# Substitutions at an antibody interface with a SAP domain-containing protein

The target is a SAP domain-containing protein from Dothideomycetes, and the sequence used may be a single domain of it.

Target sequence: MAPTPSTTPSKTTNTTPKVPASSAASPGKEEIKDRLNRQENRTKAVNTNNIARVTNSQLTSADEKLQPLYSLKTNRPLDNFPPTAKNISRLSDIQLDAMLSGLEADRTGSKEQKVERLRMHLGLKPNPP

The binder is an antibody Fv of 232 residues, numbered sequentially along each chain.

Starting design: VH: QVQLQESGPGLVKPSETLSLTCTVSGGSISSSLFYYSWIRQHPGKGLEWIGYILHDGGANYNPSLKSRVTISVDTSKNQFSLKLSSVTAADTAVYYCAGRRPIPPPGPDPPRGVWGQGTTVTVSS VL: DIQMTQSPSSLSASVGDRVTITCRASQSIYDDLNWYQQKPGKAPKLLIYAADILQSGVPSRFSGSGSGTDFTLTISSLQPEDFATYYCQQNQYSPAAFGQGTKVEIK

The site is a largely helical surface where target Ile94 and Ala98 lie among the charged Arg90, Asp93, Asp97 and Lys111, with Lys73 and Asp79 in neighbouring loops. Heavy-chain Tyr35, Tyr52 and Leu54 initially cover target Ile94, Asp97 and Ala98, while light-chain CDR-L3 runs along target residues 90 to 93.

All structures and outcomes here are computational predictions, untested by experiment. Each variant is built on and compared with the baseline, the best design up to that point.

## CDR-L3 and the heavy-chain loops

In terms of predicted binding, heavy-chain L33G with light-chain S94T improves on the starting design. In CDR-H1, Leu33 rests against target Asp79, whereas glycine hydrogen-bonds to it through the backbone. In CDR-L3, threonine preserves serine's contacts with target Asp93. The pose shifts, bringing heavy-chain Pro106 onto target Pro83 and lifting light-chain Gln92 off target Ser92. A polar contact may suit Asp79 better, although neither substitution is tested alone. Both are carried forward.

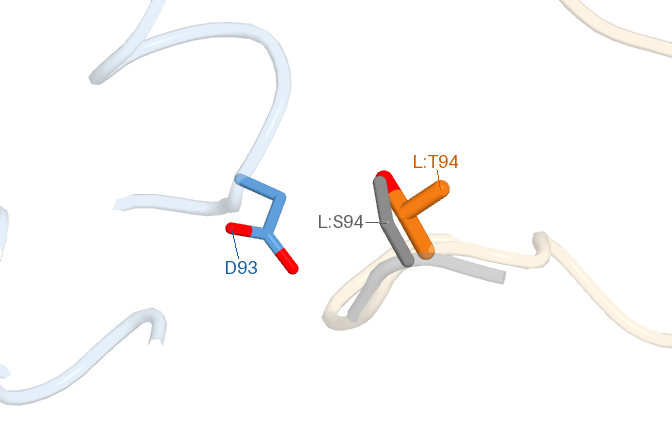
Light-chain S94T beside target Asp93, with the old side chain in gray, the new in orange and the target in blue. Only one of the repeated predictions is pictured each time, with dashes for its possible hydrogen bonds; the discussion ignores those that don't recur across predictions.

When heavy-chain G58S and light-chain Q92Y enter the binder, predicted affinity falls sharply. In the baseline, Gly58 of CDR-H2 only grazes target Arg107, while Gln92 hydrogen-bonds to the backbone of target Arg90 and Leu91. The variant has no reliable pose, so its contacts cannot explain the loss. The baseline stands.

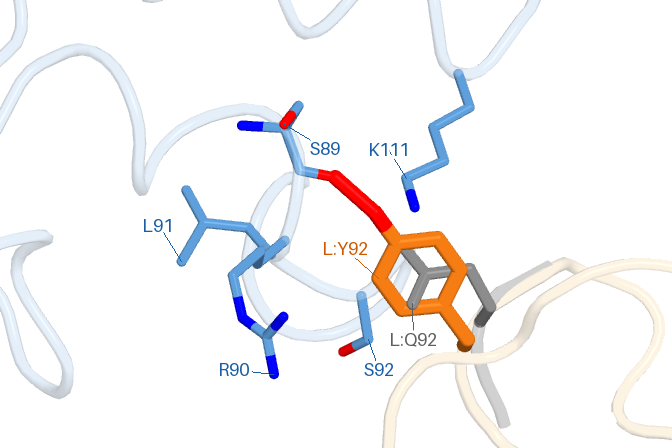
Light-chain Q92Y with target Ser89, Arg90, Leu91, Ser92 and Lys111.

Heavy-chain I103G with light-chain Q92L weakens the modelled interaction and is not retained. Although the pose shifts, position 103 of CDR-H3 keeps its backbone hydrogen bond to target Gln95. Light-chain Leu92 lies against target Ser92, but its nonpolar side chain cannot reproduce glutamine's bonds to the target backbone, a plausible source of the decline.

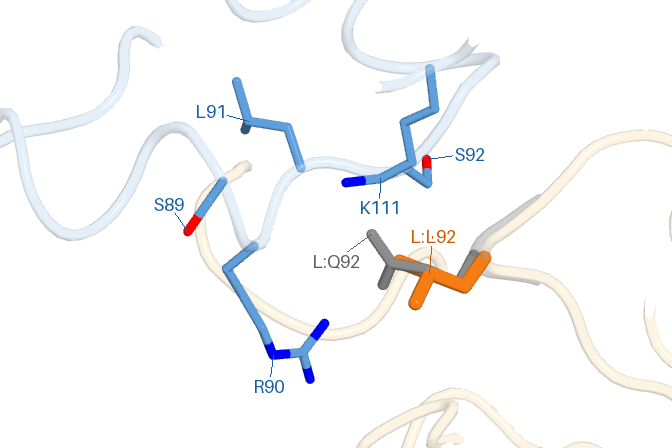
Light-chain Q92L with target residues Ser89 to Ser92 and Lys111.

For predicted binding, heavy-chain P104Y with light-chain Q92Y is a large step backward. Heavy-chain Pro104 contacts target Asn80, whereas the tyrosine reaches target Asn87, Arg90, Leu91 and Gln95 in a shifted pose. Light-chain Tyr92 packs broadly and bonds to target Lys111 and the Ser89 backbone. However, glutamine's side-chain bonds disappear, as do the contacts of heavy-chain Ile103 with target Gln95 and heavy-chain Pro106 with target Pro83. The added aromatic packing apparently fails to compensate, and the baseline is unchanged.

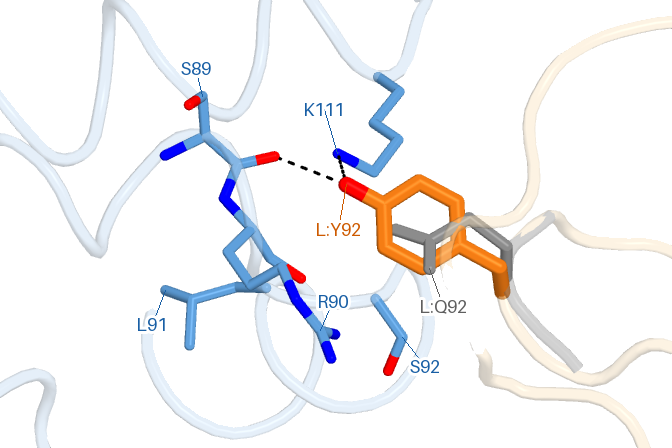
Light-chain Q92Y near target Ser89 to Ser92 and Lys111, with the old binder superposed on the new pose.

## CDR-H2 and the edge of the site

With heavy-chain G58A/A59T, predicted affinity rises. Both original residues merely brush target Arg107. After a shift in pose, Thr59 forms a backbone hydrogen bond to that arginine, Ala58 remains in marginal contact, and heavy-chain Asp56 gains packing against target Lys73. Because the new bond uses the binder's backbone, the benefit may come from how the loop is seated. The pair joins the baseline.

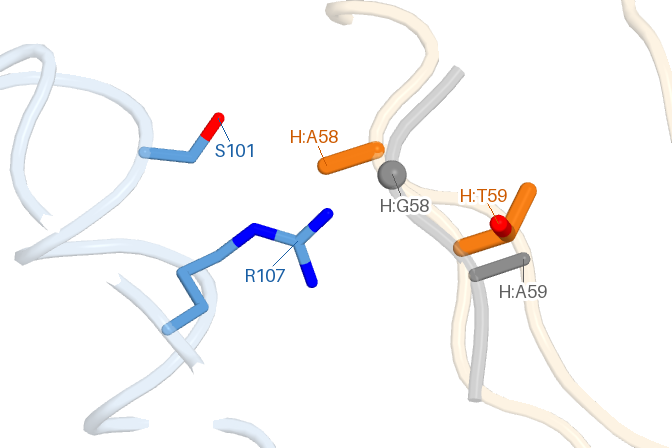
Heavy-chain G58A/A59T with target Ser101 and Arg107.

Heavy-chain D56S/A58S greatly weakens the computed interaction and is discarded. Asp56 forms a salt bridge with target Lys73 and a hydrogen bond with target Ser101. Neutral serine cannot supply that charge pairing, which may matter, but no dependable pose is available to show it.

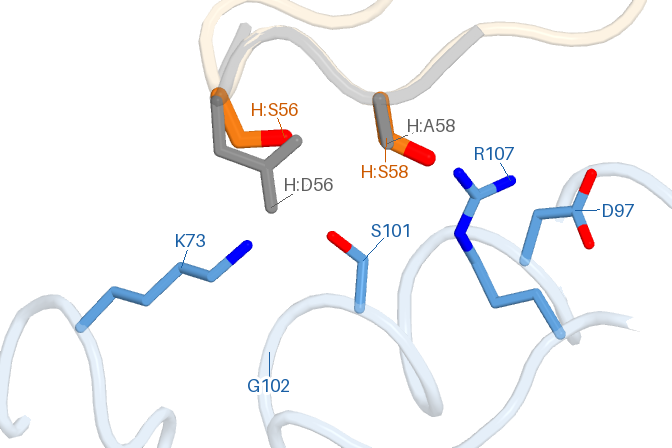
Heavy-chain D56S/A58S placed on the earlier pose, with target Lys73, Asp97, Ser101, Gly102 and Arg107.

## Around the central helix

In terms of modelled binding, heavy-chain Y35V with light-chain D32H falls far below the baseline. In CDR-H1, valine still touches target Ile94, though it offers less surface than tyrosine. In CDR-L1, histidine exchanges a glancing contact with target Ser92 for a hydrogen bond to the target Arg90 backbone. Elsewhere, light-chain Tyr93 and Thr94 lose hydrogen bonds to target Glu112 and Asp93, respectively. These losses may outweigh the new bond, and neither substitution is kept.

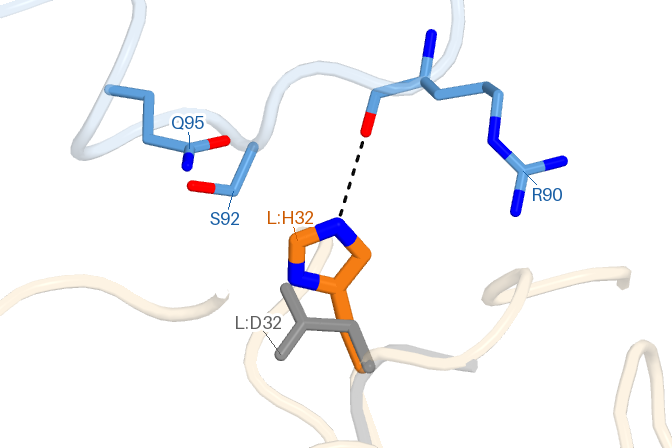
Light-chain D32H near target Arg90, Ser92 and Gln95, with the old binder superposed on the new pose.

Introducing light-chain Y93L/T94L lowers expected affinity steeply. In the baseline, Tyr93 lies against target Lys111 and bonds to target Glu112, while Thr94 bonds to target Asp93. Leucines lack the hydroxyl groups that suit these carboxylates, a tentative explanation because the variant cannot be placed with confidence. It is dropped.

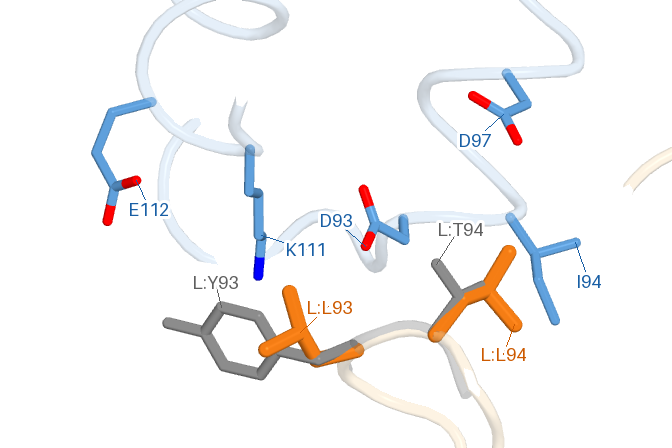
Light-chain Y93L/T94L with target Asp93, Ile94, Asp97, Lys111 and Glu112.

## The target's flanking loops

Heavy-chain D56L/A58N severely weakens the predicted interaction, leaving the baseline in place. Leucine removes the charge that pairs with target Lys73, and asparagine adds bulk near target Ser101 and Arg107. Either could be responsible, and no trustworthy pose emerges.

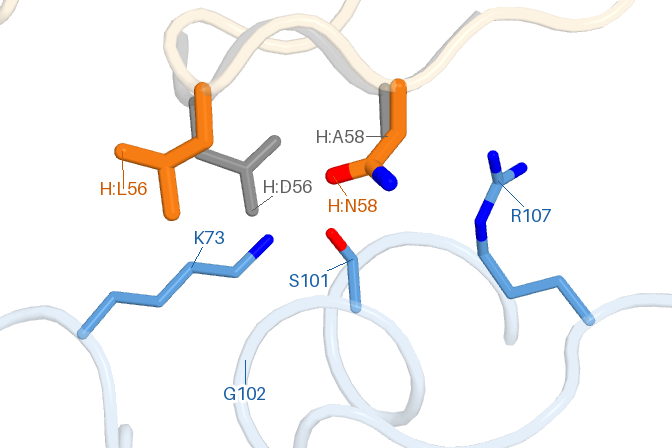
Heavy-chain D56L/A58N placed on the earlier pose, with target Lys73, Ser101, Gly102 and Arg107.

For computed binding, heavy-chain P102L with light-chain A96L is an improvement. In CDR-H3, Pro102 only skims target Asn80 and Gln95, whereas leucine makes a backbone hydrogen bond to Asn80. Replacing proline frees a backbone amide and relaxes the loop's geometry, which may permit this bond. Light-chain Leu96 just reaches target Ile94, where alanine has no steady contact. Light-chain Gln92 also regains packing on target Ser92, while light-chain Asp31 loses a salt bridge to target Arg90. Both substitutions are carried forward, their separate contributions unknown.

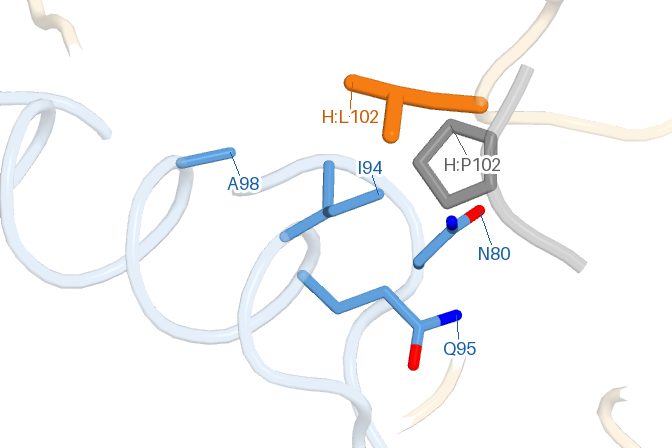
Heavy-chain P102L with target Asn80, Ile94, Gln95 and Ala98.

## The helical aspartates and their neighbours

When heavy-chain Y52F/L54Q is introduced into CDR-H2, predicted affinity drops markedly. Phenylalanine maintains packing on target Ile94 but lacks the hydroxyl that bonds to target Asp97. Glutamine preserves leucine's contact with target Ala98 but not with Asp97. Disengagement from this aspartate is a likely cause, and the pair is set aside.

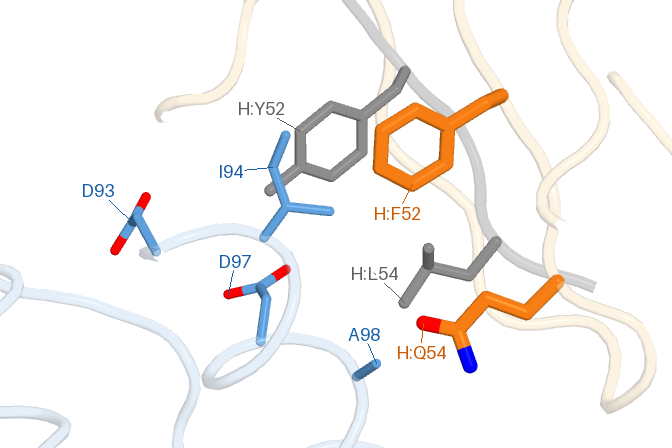
Heavy-chain Y52F/L54Q with target Asp93, Ile94, Asp97 and Ala98.

Light-chain Q92Y/T94Y weakens the modelled interaction and is not adopted. Tyr92 trades glutamine's bonds to the target Arg90 and Leu91 backbone for wider packing and a bond to target Lys111. Tyr94 keeps the backbone bond to target Asp93 but loses the side-chain one. Heavy-chain Gly33 regains its bond to target Asp79, while heavy-chain Leu54 leaves target Asp97. The result suggests that compact, well-placed polar groups serve these CDR-L3 positions better than rings.

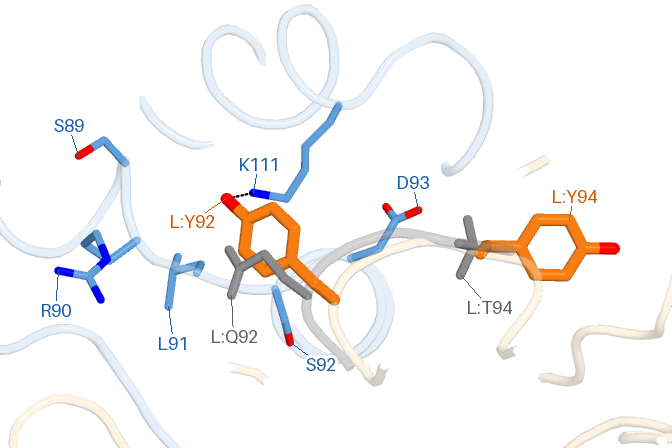
Light-chain Q92Y/T94Y with target Ser89 to Asp93 and Lys111.

In predicted binding, heavy-chain L54R with light-chain Y30D is a major step back from the baseline, which stands. Leu54 covers target Asp97 and Ala98, and Tyr30 of CDR-L1 lies against target Arg90. Although the new charges look complementary, the variant yields no credible pose. Lost packing may be the cause, but there are no new contacts to confirm it.

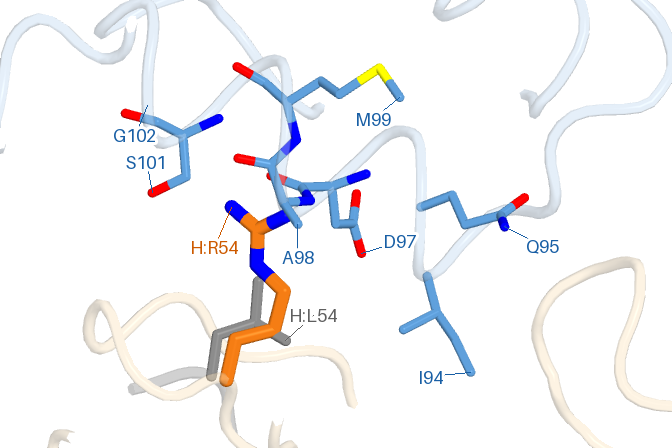
Heavy-chain L54R placed on the earlier pose, with target residues including Ile94, Asp97, Ala98 and Ser101.

With heavy-chain L102P and light-chain T94Y, expected affinity falls substantially. Restoring proline removes the backbone bond to target Asn80, and tyrosine again forfeits threonine's side-chain bond to target Asp93. Both losses plausibly contribute, and neither substitution is kept.

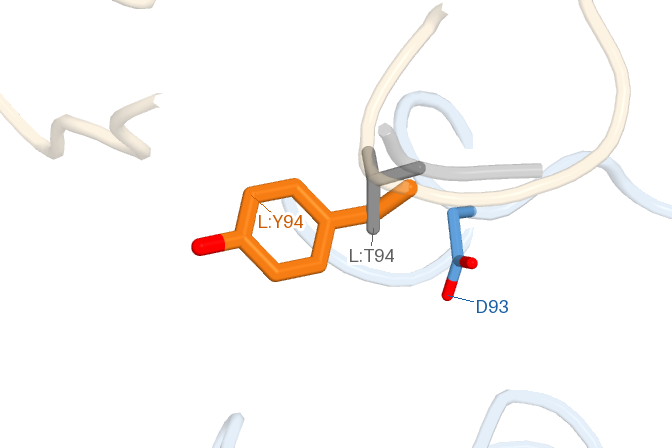
Light-chain T94Y beside target Asp93.

## The interface as a whole

The best design combines heavy-chain L33G/G58A/A59T/P102L with light-chain S94T/A96L. It is predicted to bind far better than the starting design, through a confidently modelled interface.

Final design: VH: QVQLQESGPGLVKPSETLSLTCTVSGGSISSSGFYYSWIRQHPGKGLEWIGYILHDGATNYNPSLKSRVTISVDTSKNQFSLKLSSVTAADTAVYYCAGRRLIPPPGPDPPRGVWGQGTTVTVSS VL: DIQMTQSPSSLSASVGDRVTITCRASQSIYDDLNWYQQKPGKAPKLLIYAADILQSGVPSRFSGSGSGTDFTLTISSLQPEDFATYYCQQNQYTPLAFGQGTKVEIK

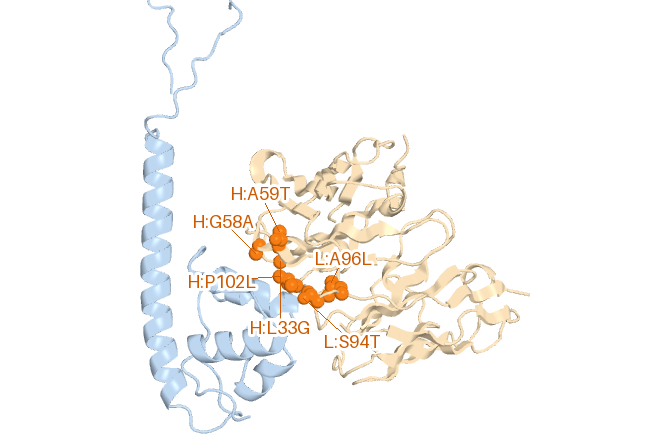
The final complex, with the target in pale blue, the binder in pale orange and side chains that differ from the start as orange spheres.

The predictions favor a binder that covers target Ile94 and Ala98 while hydrogen-bonding to the adjacent aspartates. In the heavy chain, this means aromatic Tyr35 and Tyr52 over Ile94, the Tyr52 hydroxyl and Asn60 amide at target Asp97, and nonpolar Leu54 alongside. Acidic heavy-chain Asp56 pairs with target Lys73, while heavy-chain Thr59 and Leu102 present their backbones to target Arg107 and Asn80. In the light chain, the preference is for a Gln92 amide against the target backbone, a small hydroxyl side chain at position 94 facing target Asp93, and Tyr30 and Tyr93 against target Arg90 and Lys111.

Because all substitutions come in pairs, preferences at single positions remain inferences. The predictions disfavor leucine or tyrosine at light-chain positions 92 and 94, loss of charge at heavy-chain 56, polar residues in place of small heavy-chain Ala58, and proline at heavy-chain 102. They also argue against giving up established packing or hydrogen bonds merely for greater bulk or an apparently complementary charge.